Researcher: A tryptophan sits among acidic side chains at a helical site on our target, a STAS/SEC14 domain-containing protein from Hymenobacter.

The target sequence is: MVATDTQPVLALNDRYGAPLAEFYYLPQGRVLYVHWHGNLTADEVIRAVTEGSTLMARYPFTRVLNDKRETSGDWSEALPWLEYEWLPLAVAGGIRAIAYLLSPDLESQIVSQEFMEDIGRQVHTALFLHEEPARLWLLQQQ

The starting design, a 92-residue minibinder, is: SEAEELLDEAEELIEEAENSDDPEELLEEIEELLEEAIEILEEIAEERGDYKLAKKARDQLKKLEQADKDNKEKRVRFAKLAVLISKKFLNQ

Structure prediction before any mutation:
């Protein structure tokens, strides 16, 4: 659904020129779908989220779907920044729910789990293996 | 409070360090202010029996101290996070 006929509203490359993150606005459910690629580092996650946050001024998304299925790496150093700098702005901007499609890399999966534990009192969070259950869950979050 | 004054001073120096081409003395002073402030947080955390935010602030200070001295961007980020987390602890 999300990757075939839709153009991203923002596409970012890593420092080597390879794809890092493509952002798609899905009007049904007001979902920002983020397709992540490659071996993630904290610096690149922070840069991508910083640039992606500019989309809040243009698109009324309230839900985020992070697709990590093609990623690896330990981006855990980004977690304090996400919780203490990014999340307050995201909540003020209307974000109510965040879902992850899990990376096959166990190390990266653990980082997503830790993030959700850290922020789960502030926004609705959930992990999924497949896109359709994640999309359905996001639509149910108020 | 004494911890809040230390954190406010650190925050001012962090802004100055961010804009400096030679931030090493500023970053050293920031580290000293944060150490003193976080020690106070740790004493309060012990009395309350809740160490969660104090430990997170300590972790950011450790990352600042361990960071490559040539990486100003990361050092400033860790310092800012240590201040933000510490202020959150004091305001709960």
């Amino acid at each position: 659904m999300v990757a075939t006929d839709t153009q991203p509203v923002l596409a970012l490359n890593d420092r080597y020129g390879a794809p890092l993150a493509e952002f798609y606005y899905l009007p049904q459910g007001r979902v920002l779908y983020v397709h992540w690629h490659g071996n993630l580092t904290a610096d690149e996650v922070i840069r991508a989220v910083t640039e992606g946050s500019t989309l809040m001024a243009r698109y009324p998304f309230t839900r985020v779907l992070n697709d990590k299925r093609e990623t690896s790496g330990d981006w855990s150093e980004a977690l304090p920044w996400l919780e203490y700098e990014w999340l307050p702005l995201a909540v003020a901007g209307g974000i109510r729910a965040i879902a992850y499609l899990l990376s096959p890399d166990l190390e990266s999966q653990i980082v997503s789990q830790e993030f959700m534990e850290d922020i789960g009192r502030q926004v609705h969070t959930a992990l999924f293996l497949h896109e359709e259950p994640a999309r359905l869950w996001l639509l149910q979050q108020q | 409070s004494e911890a809040e004054e230390l954190l406010d001073e650190a925050e001012e120096l962090i802004e100055e360090a961010e804009n400096s081409d030679d931030p090493e003395e500023l970053l050293e002073e920031i580290e000293e202010l944060l150490e003193e402030a976080i020690e106070i947080l740790e004493e309060i955390a012990e009395e309350r029996g809740d160490y969660k935010l104090a430990k997170k602030a300590r972790d950011q200070l450790k990352k600042l101290e361990q960071a490559d001295k040539d990486n100003k961007e990361k050092r400033v980020r860790f310092a800012k996070l240590a201040v933000l987390i510490s202020k959150k602890f004091l305001n709960q």

Modeller: All structures and binding outcomes here are computed from modelled interfaces, not measured. The binder's third and fourth helices face the site, and each variant is compared with the incumbent, the best design so far.

Researcher: Binder K56, in helix 3, forms salt bridges with target E83 and D118 and rests on Y84. Where does K to V at position 56 stand against the incumbent?

Modeller: Level, as predicted. Valine only grazes target P80 and Y84. Binder L81 loses some packing while K63 and L84 gain some, so the lysine's bridges seem dispensable or compensated.

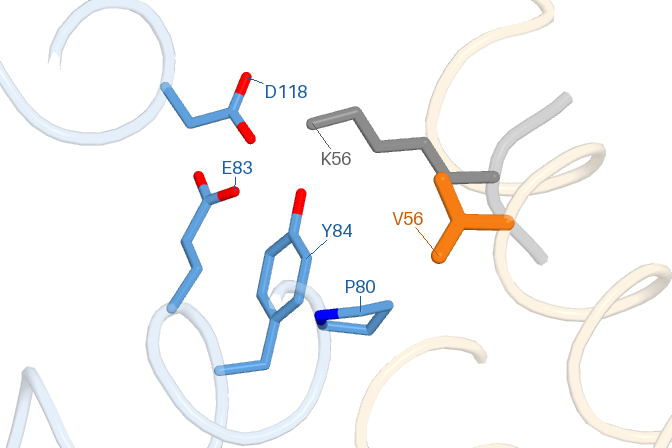
K to V at position 56 near target P80, E83, Y84 and D118, with the old side chain gray, the new one orange and target residues blue. Throughout, dashed lines are the polar contacts of just the one model drawn; the text goes by what most predictions agree on, which may be fewer bonds.

Researcher: Binder R77, in helix 4, bridges target D43 and E77 and lies against I46 and W81. Is R to H at position 77 stronger or weaker?

Modeller: Much weaker in the prediction, with no reliable bound arrangement. Histidine is shorter and mostly neutral, so it probably cannot reach both acids while covering the hydrophobic residues.

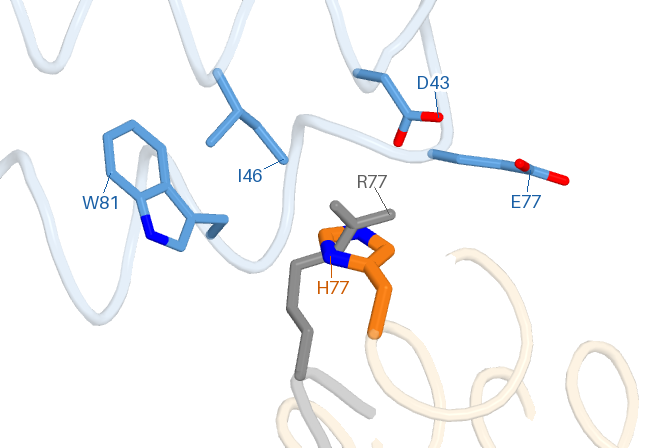
R to H at position 77, with target D43, I46, E77 and W81.

Researcher: Binder K74, in helix 4, also pairs with target E77. Could K to E at position 74 boost binding?

Modeller: No, predicted binding falls sharply, and the binder has no dependable placement. The swap presumably turns attraction into repulsion at an acidic patch.

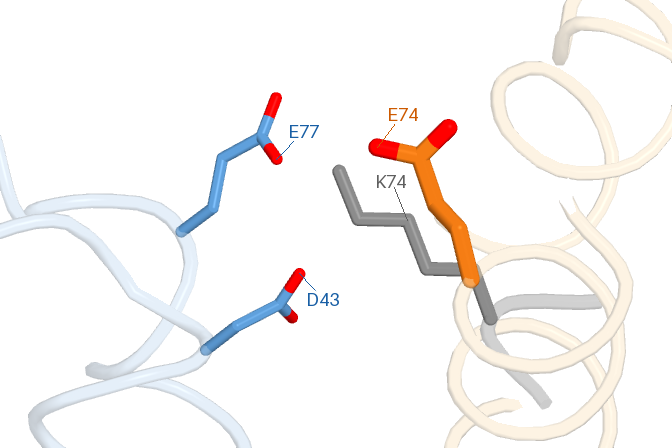
K to E at position 74, with target D43 and E77.

Researcher: Binder I85, in helix 4, packs against target Y84. How does I to A at position 85 affect recognition?

Modeller: Predicted recognition suffers badly, and no convincing complex emerges. Alanine is probably too small to cover the tyrosine ring.

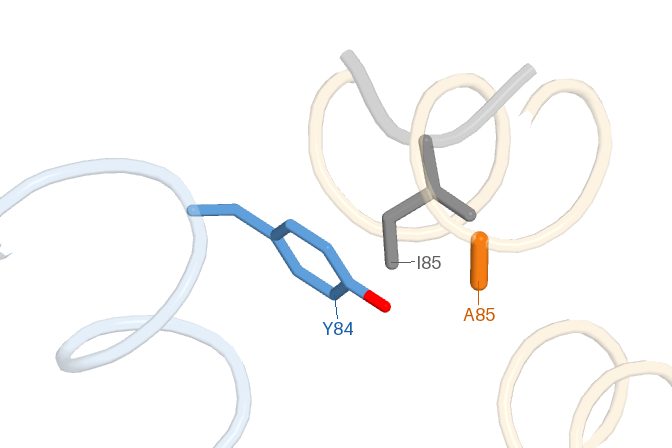
I to A at position 85, with target Y84.

Researcher: Next door, binder L84 leans on target E85. Where does L to I at position 84 stand?

Modeller: Ahead in the prediction, so it becomes the incumbent. Isoleucine leans on the same glutamate, so the contacts don't explain the gain. Branching closer to the backbone may give a better fit.

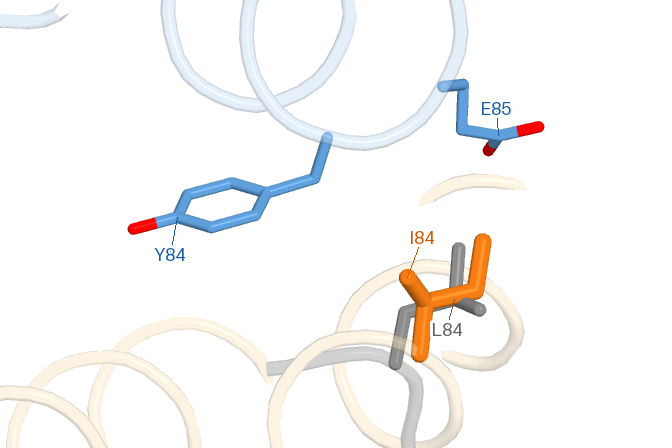
L to I at position 84, with target Y84 and E85.

Researcher: Binder L81, in helix 4, nestles against target P80, W81 and E85. Is L to E at position 81 stronger or weaker?

Modeller: Weaker, by prediction. Glutamate touches the same residues but brings negative charge close to target E85. Binder L53 also loses target Y84, and binder K63 its bridge to target E77. This spot likely prefers a nonpolar side chain.

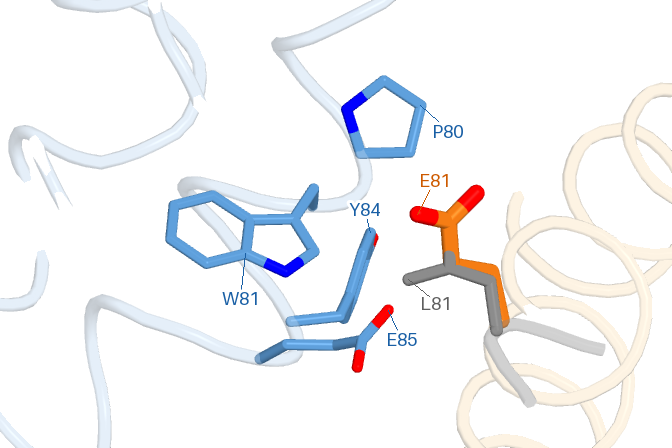
L to E at position 81, with target P80, W81, Y84 and E85.

Researcher: The incumbent's I84 rests on target E85. Could I to G at position 84 boost binding?

Modeller: No, it is predicted to reduce binding greatly. Glycine makes no lasting contact, and binder L81 also loses target E85. Removing the side chain probably leaves a gap and may loosen the helix.

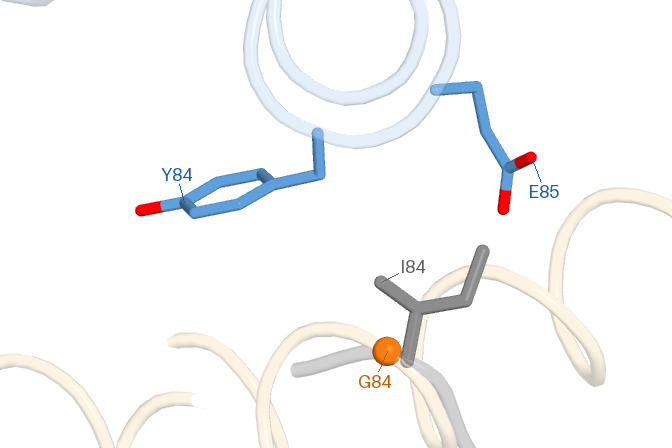
I to G at position 84, with target Y84 and E85.

Researcher: Binder K52, in helix 3, sits near the like charge of target R121. What does K to E at position 52 do to recognition?

Modeller: Predicted recognition is essentially the same, so the incumbent stays. The like-charge pairing goes, but glutamate finds no stable partner, suggesting a peripheral position.

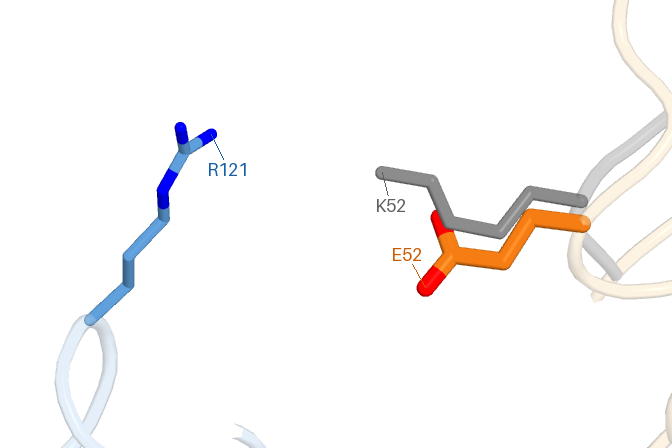
K to E at position 52, with target R121.

Researcher: Back to binder I85, which lies on target Y84. Where does I to Y at position 85 stand?

Modeller: Far behind in the prediction, without a trustworthy binding pose. Tyrosine may be too bulky. Taken with alanine, this suggests a space suited to a medium-sized aliphatic side chain.

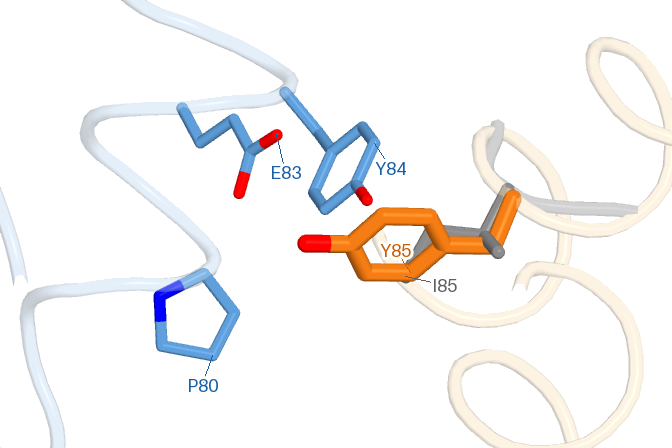
I to Y at position 85, laid onto the earlier design's pose, with target P80, E83 and Y84.

Researcher: Binder Q60, in helix 3, lies against target P80. Is Q to H at position 60 stronger or weaker?

Modeller: Predicted to be much weaker, with the binder's position left uncertain. A rigid ring may fit against the proline less well than flexible glutamine.

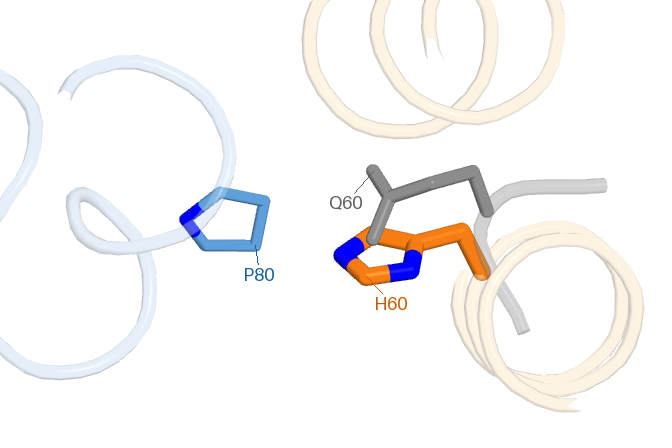
Q to H at position 60, with target P80.

Researcher: Binder F78, in helix 4, packs against target E77. Could F to E at position 78 boost binding?

Modeller: No, expected binding drops steeply. The new glutamate holds no contact, binder K63 and R77 lose their bridges to target E77, and binder K56 loses a hydrogen bond to target Y84. Replacing a supporting ring with a repelling charge probably unsettles the surrounding network.

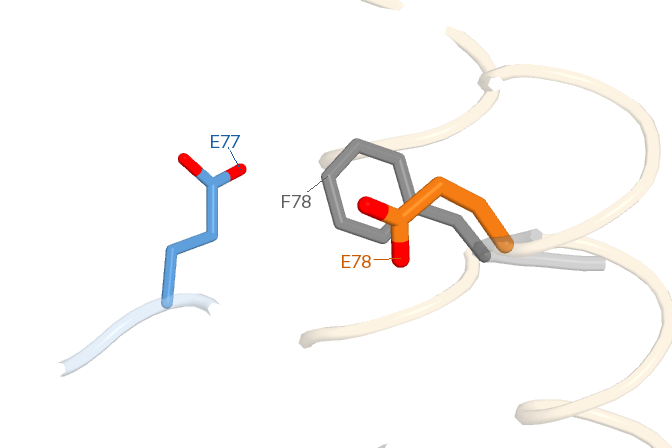
F to E at position 78, with target E77.

Researcher: Returning to binder Q60 and its contact with target P80, how does Q to N at position 60 affect recognition?

Modeller: It suffers severely in the prediction, and no credible docking appears. Asparagine keeps the amide but is one carbon shorter. Together with histidine, that points to glutamine's reach and flexibility.

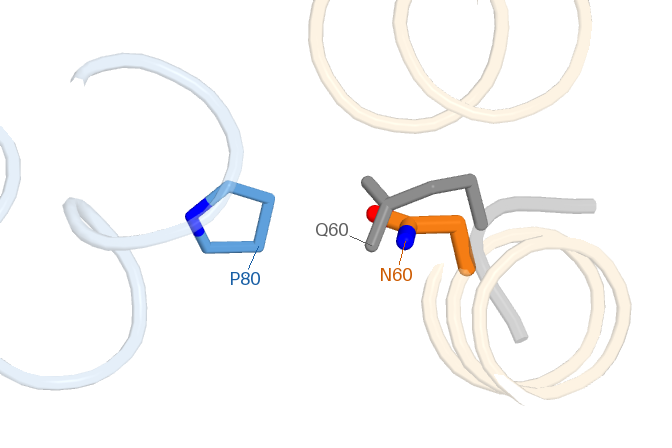
Q to N at position 60, with target P80.

Researcher: Binder K74 still bridges target E77. Where does K to E at position 74 stand now that the incumbent carries I84?

Modeller: Far behind, again with no reliable predicted complex. The isoleucine apparently cannot offset a reversed charge here.

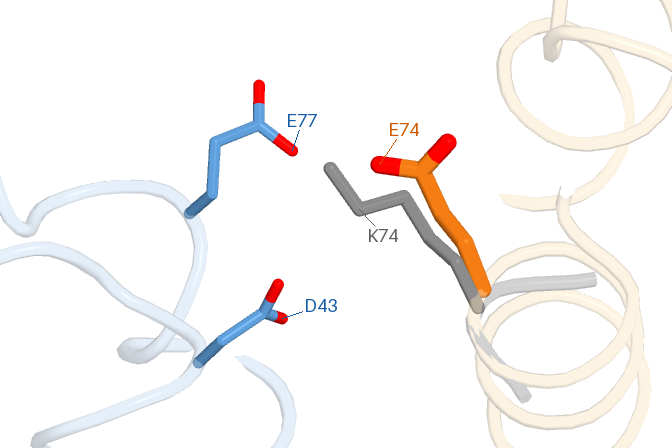
K to E at position 74 in the I84 design, with target D43 and E77.

Researcher: Binder K52 remains close to target R121. Is K to D at position 52 stronger or weaker?

Modeller: Neither; predicted binding is comparable, and the incumbent stays. Aspartate has no consistent partner, and binder K56 loses its bridge to target E83. Neither that bridge nor the charge at 52 seems to matter much.

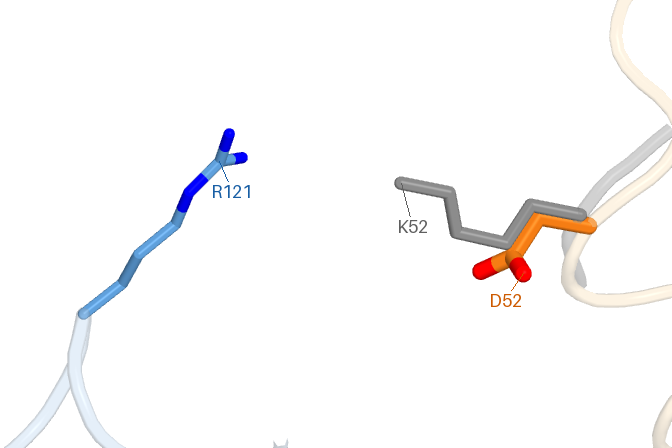
K to D at position 52, with target R121.

Researcher: Consider binder K74 and its bridge to target E77 again. Could K to R at position 74 boost binding?

Modeller: Yes, it is predicted to, and this variant becomes the incumbent. Arginine keeps the bridge and also packs against target E77, although binder K63 loses its own bridge there. Its broad, flat guanidinium group probably adds contact while preserving the positive charge.

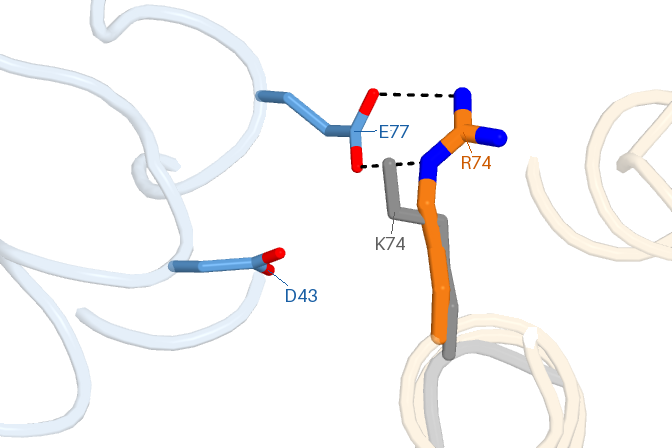
K to R at position 74, with target D43 and E77.

Researcher: Binder K80, in helix 4, just brushes target E85. What does K to R at position 80 do to recognition?

Modeller: Predicted recognition improves, and the swap is carried forward. Arginine packs against target E85. No salt bridge appears, so the gain likely comes from fuller contact.

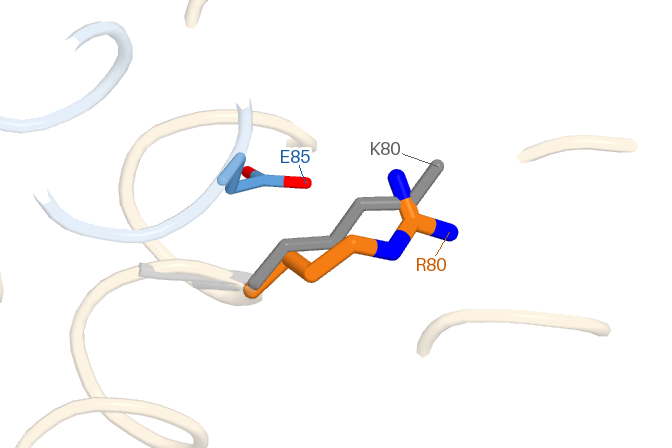
K to R at position 80, with target E85.

Researcher: Binder I30, in helix 2, has no regular contact with the target. Where does I to V at position 30 stand?

Modeller: Level in the prediction, so the incumbent stays. Valine makes no lasting contact either, and a small trim away from the interface seems tolerated.

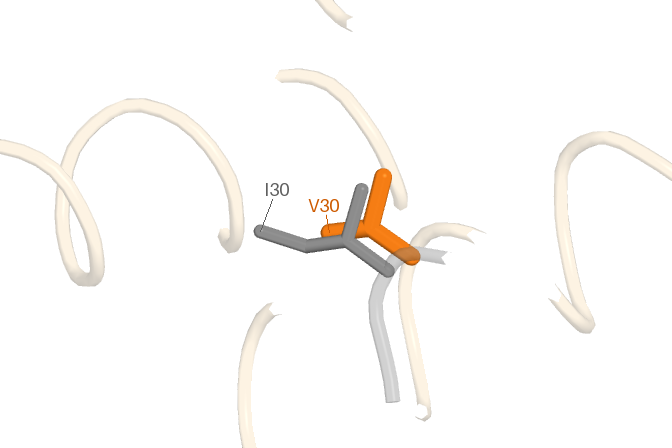
I to V at position 30, with no target residue close enough to draw.

Researcher: Which design is best overall?

Modeller: The one combining L to I at position 84, K to R at position 74 and K to R at position 80. It is predicted to bind far better than the start, with a confidently modelled interface.

Its sequence is: SEAEELLDEAEELIEEAENSDDPEELLEEIEELLEEAIEILEEIAEERGDYKLAKKARDQLKKLEQADKDNKERRVRFARLAVIISKKFLNQ

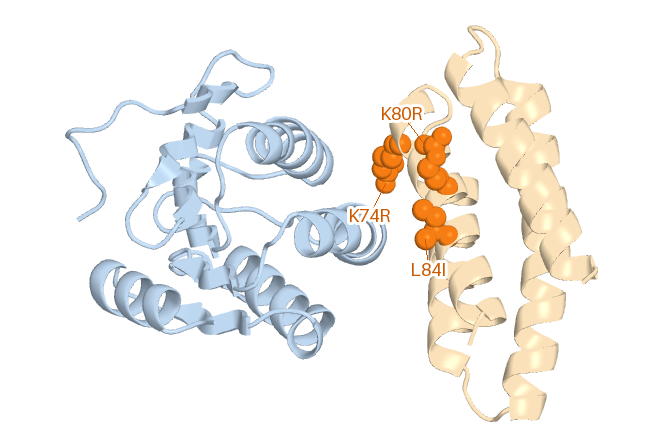
The whole final complex, with the target pale blue, the binder pale orange and side chains that differ from the start as orange spheres.

Researcher: What does this target want from a binder?

Modeller: The predictions favor positive charge and close packing along helix 4. At binder positions 74 and 77 they favor arginines, both pairing with target E77, with the one at 77 also reaching D43, I46 and W81. Binder F78 supports that cluster. Target E85 is best covered by binder R80 and I84.

They also favor medium-sized aliphatic side chains at binder 81, over target P80 and W81, and at binder 85, against target Y84. Binder L53 and K88 touch that tyrosine too, but are untested. In helix 3, glutamine is preferred at 60, against target P80, while binder positions 52 and 56 tolerate the swaps tried.

On the binder, the predictions argue against acids at 74, 78 and 81, histidine at 77, histidine or asparagine at 60, glycine at 84, and anything as small as alanine or as large as tyrosine at 85.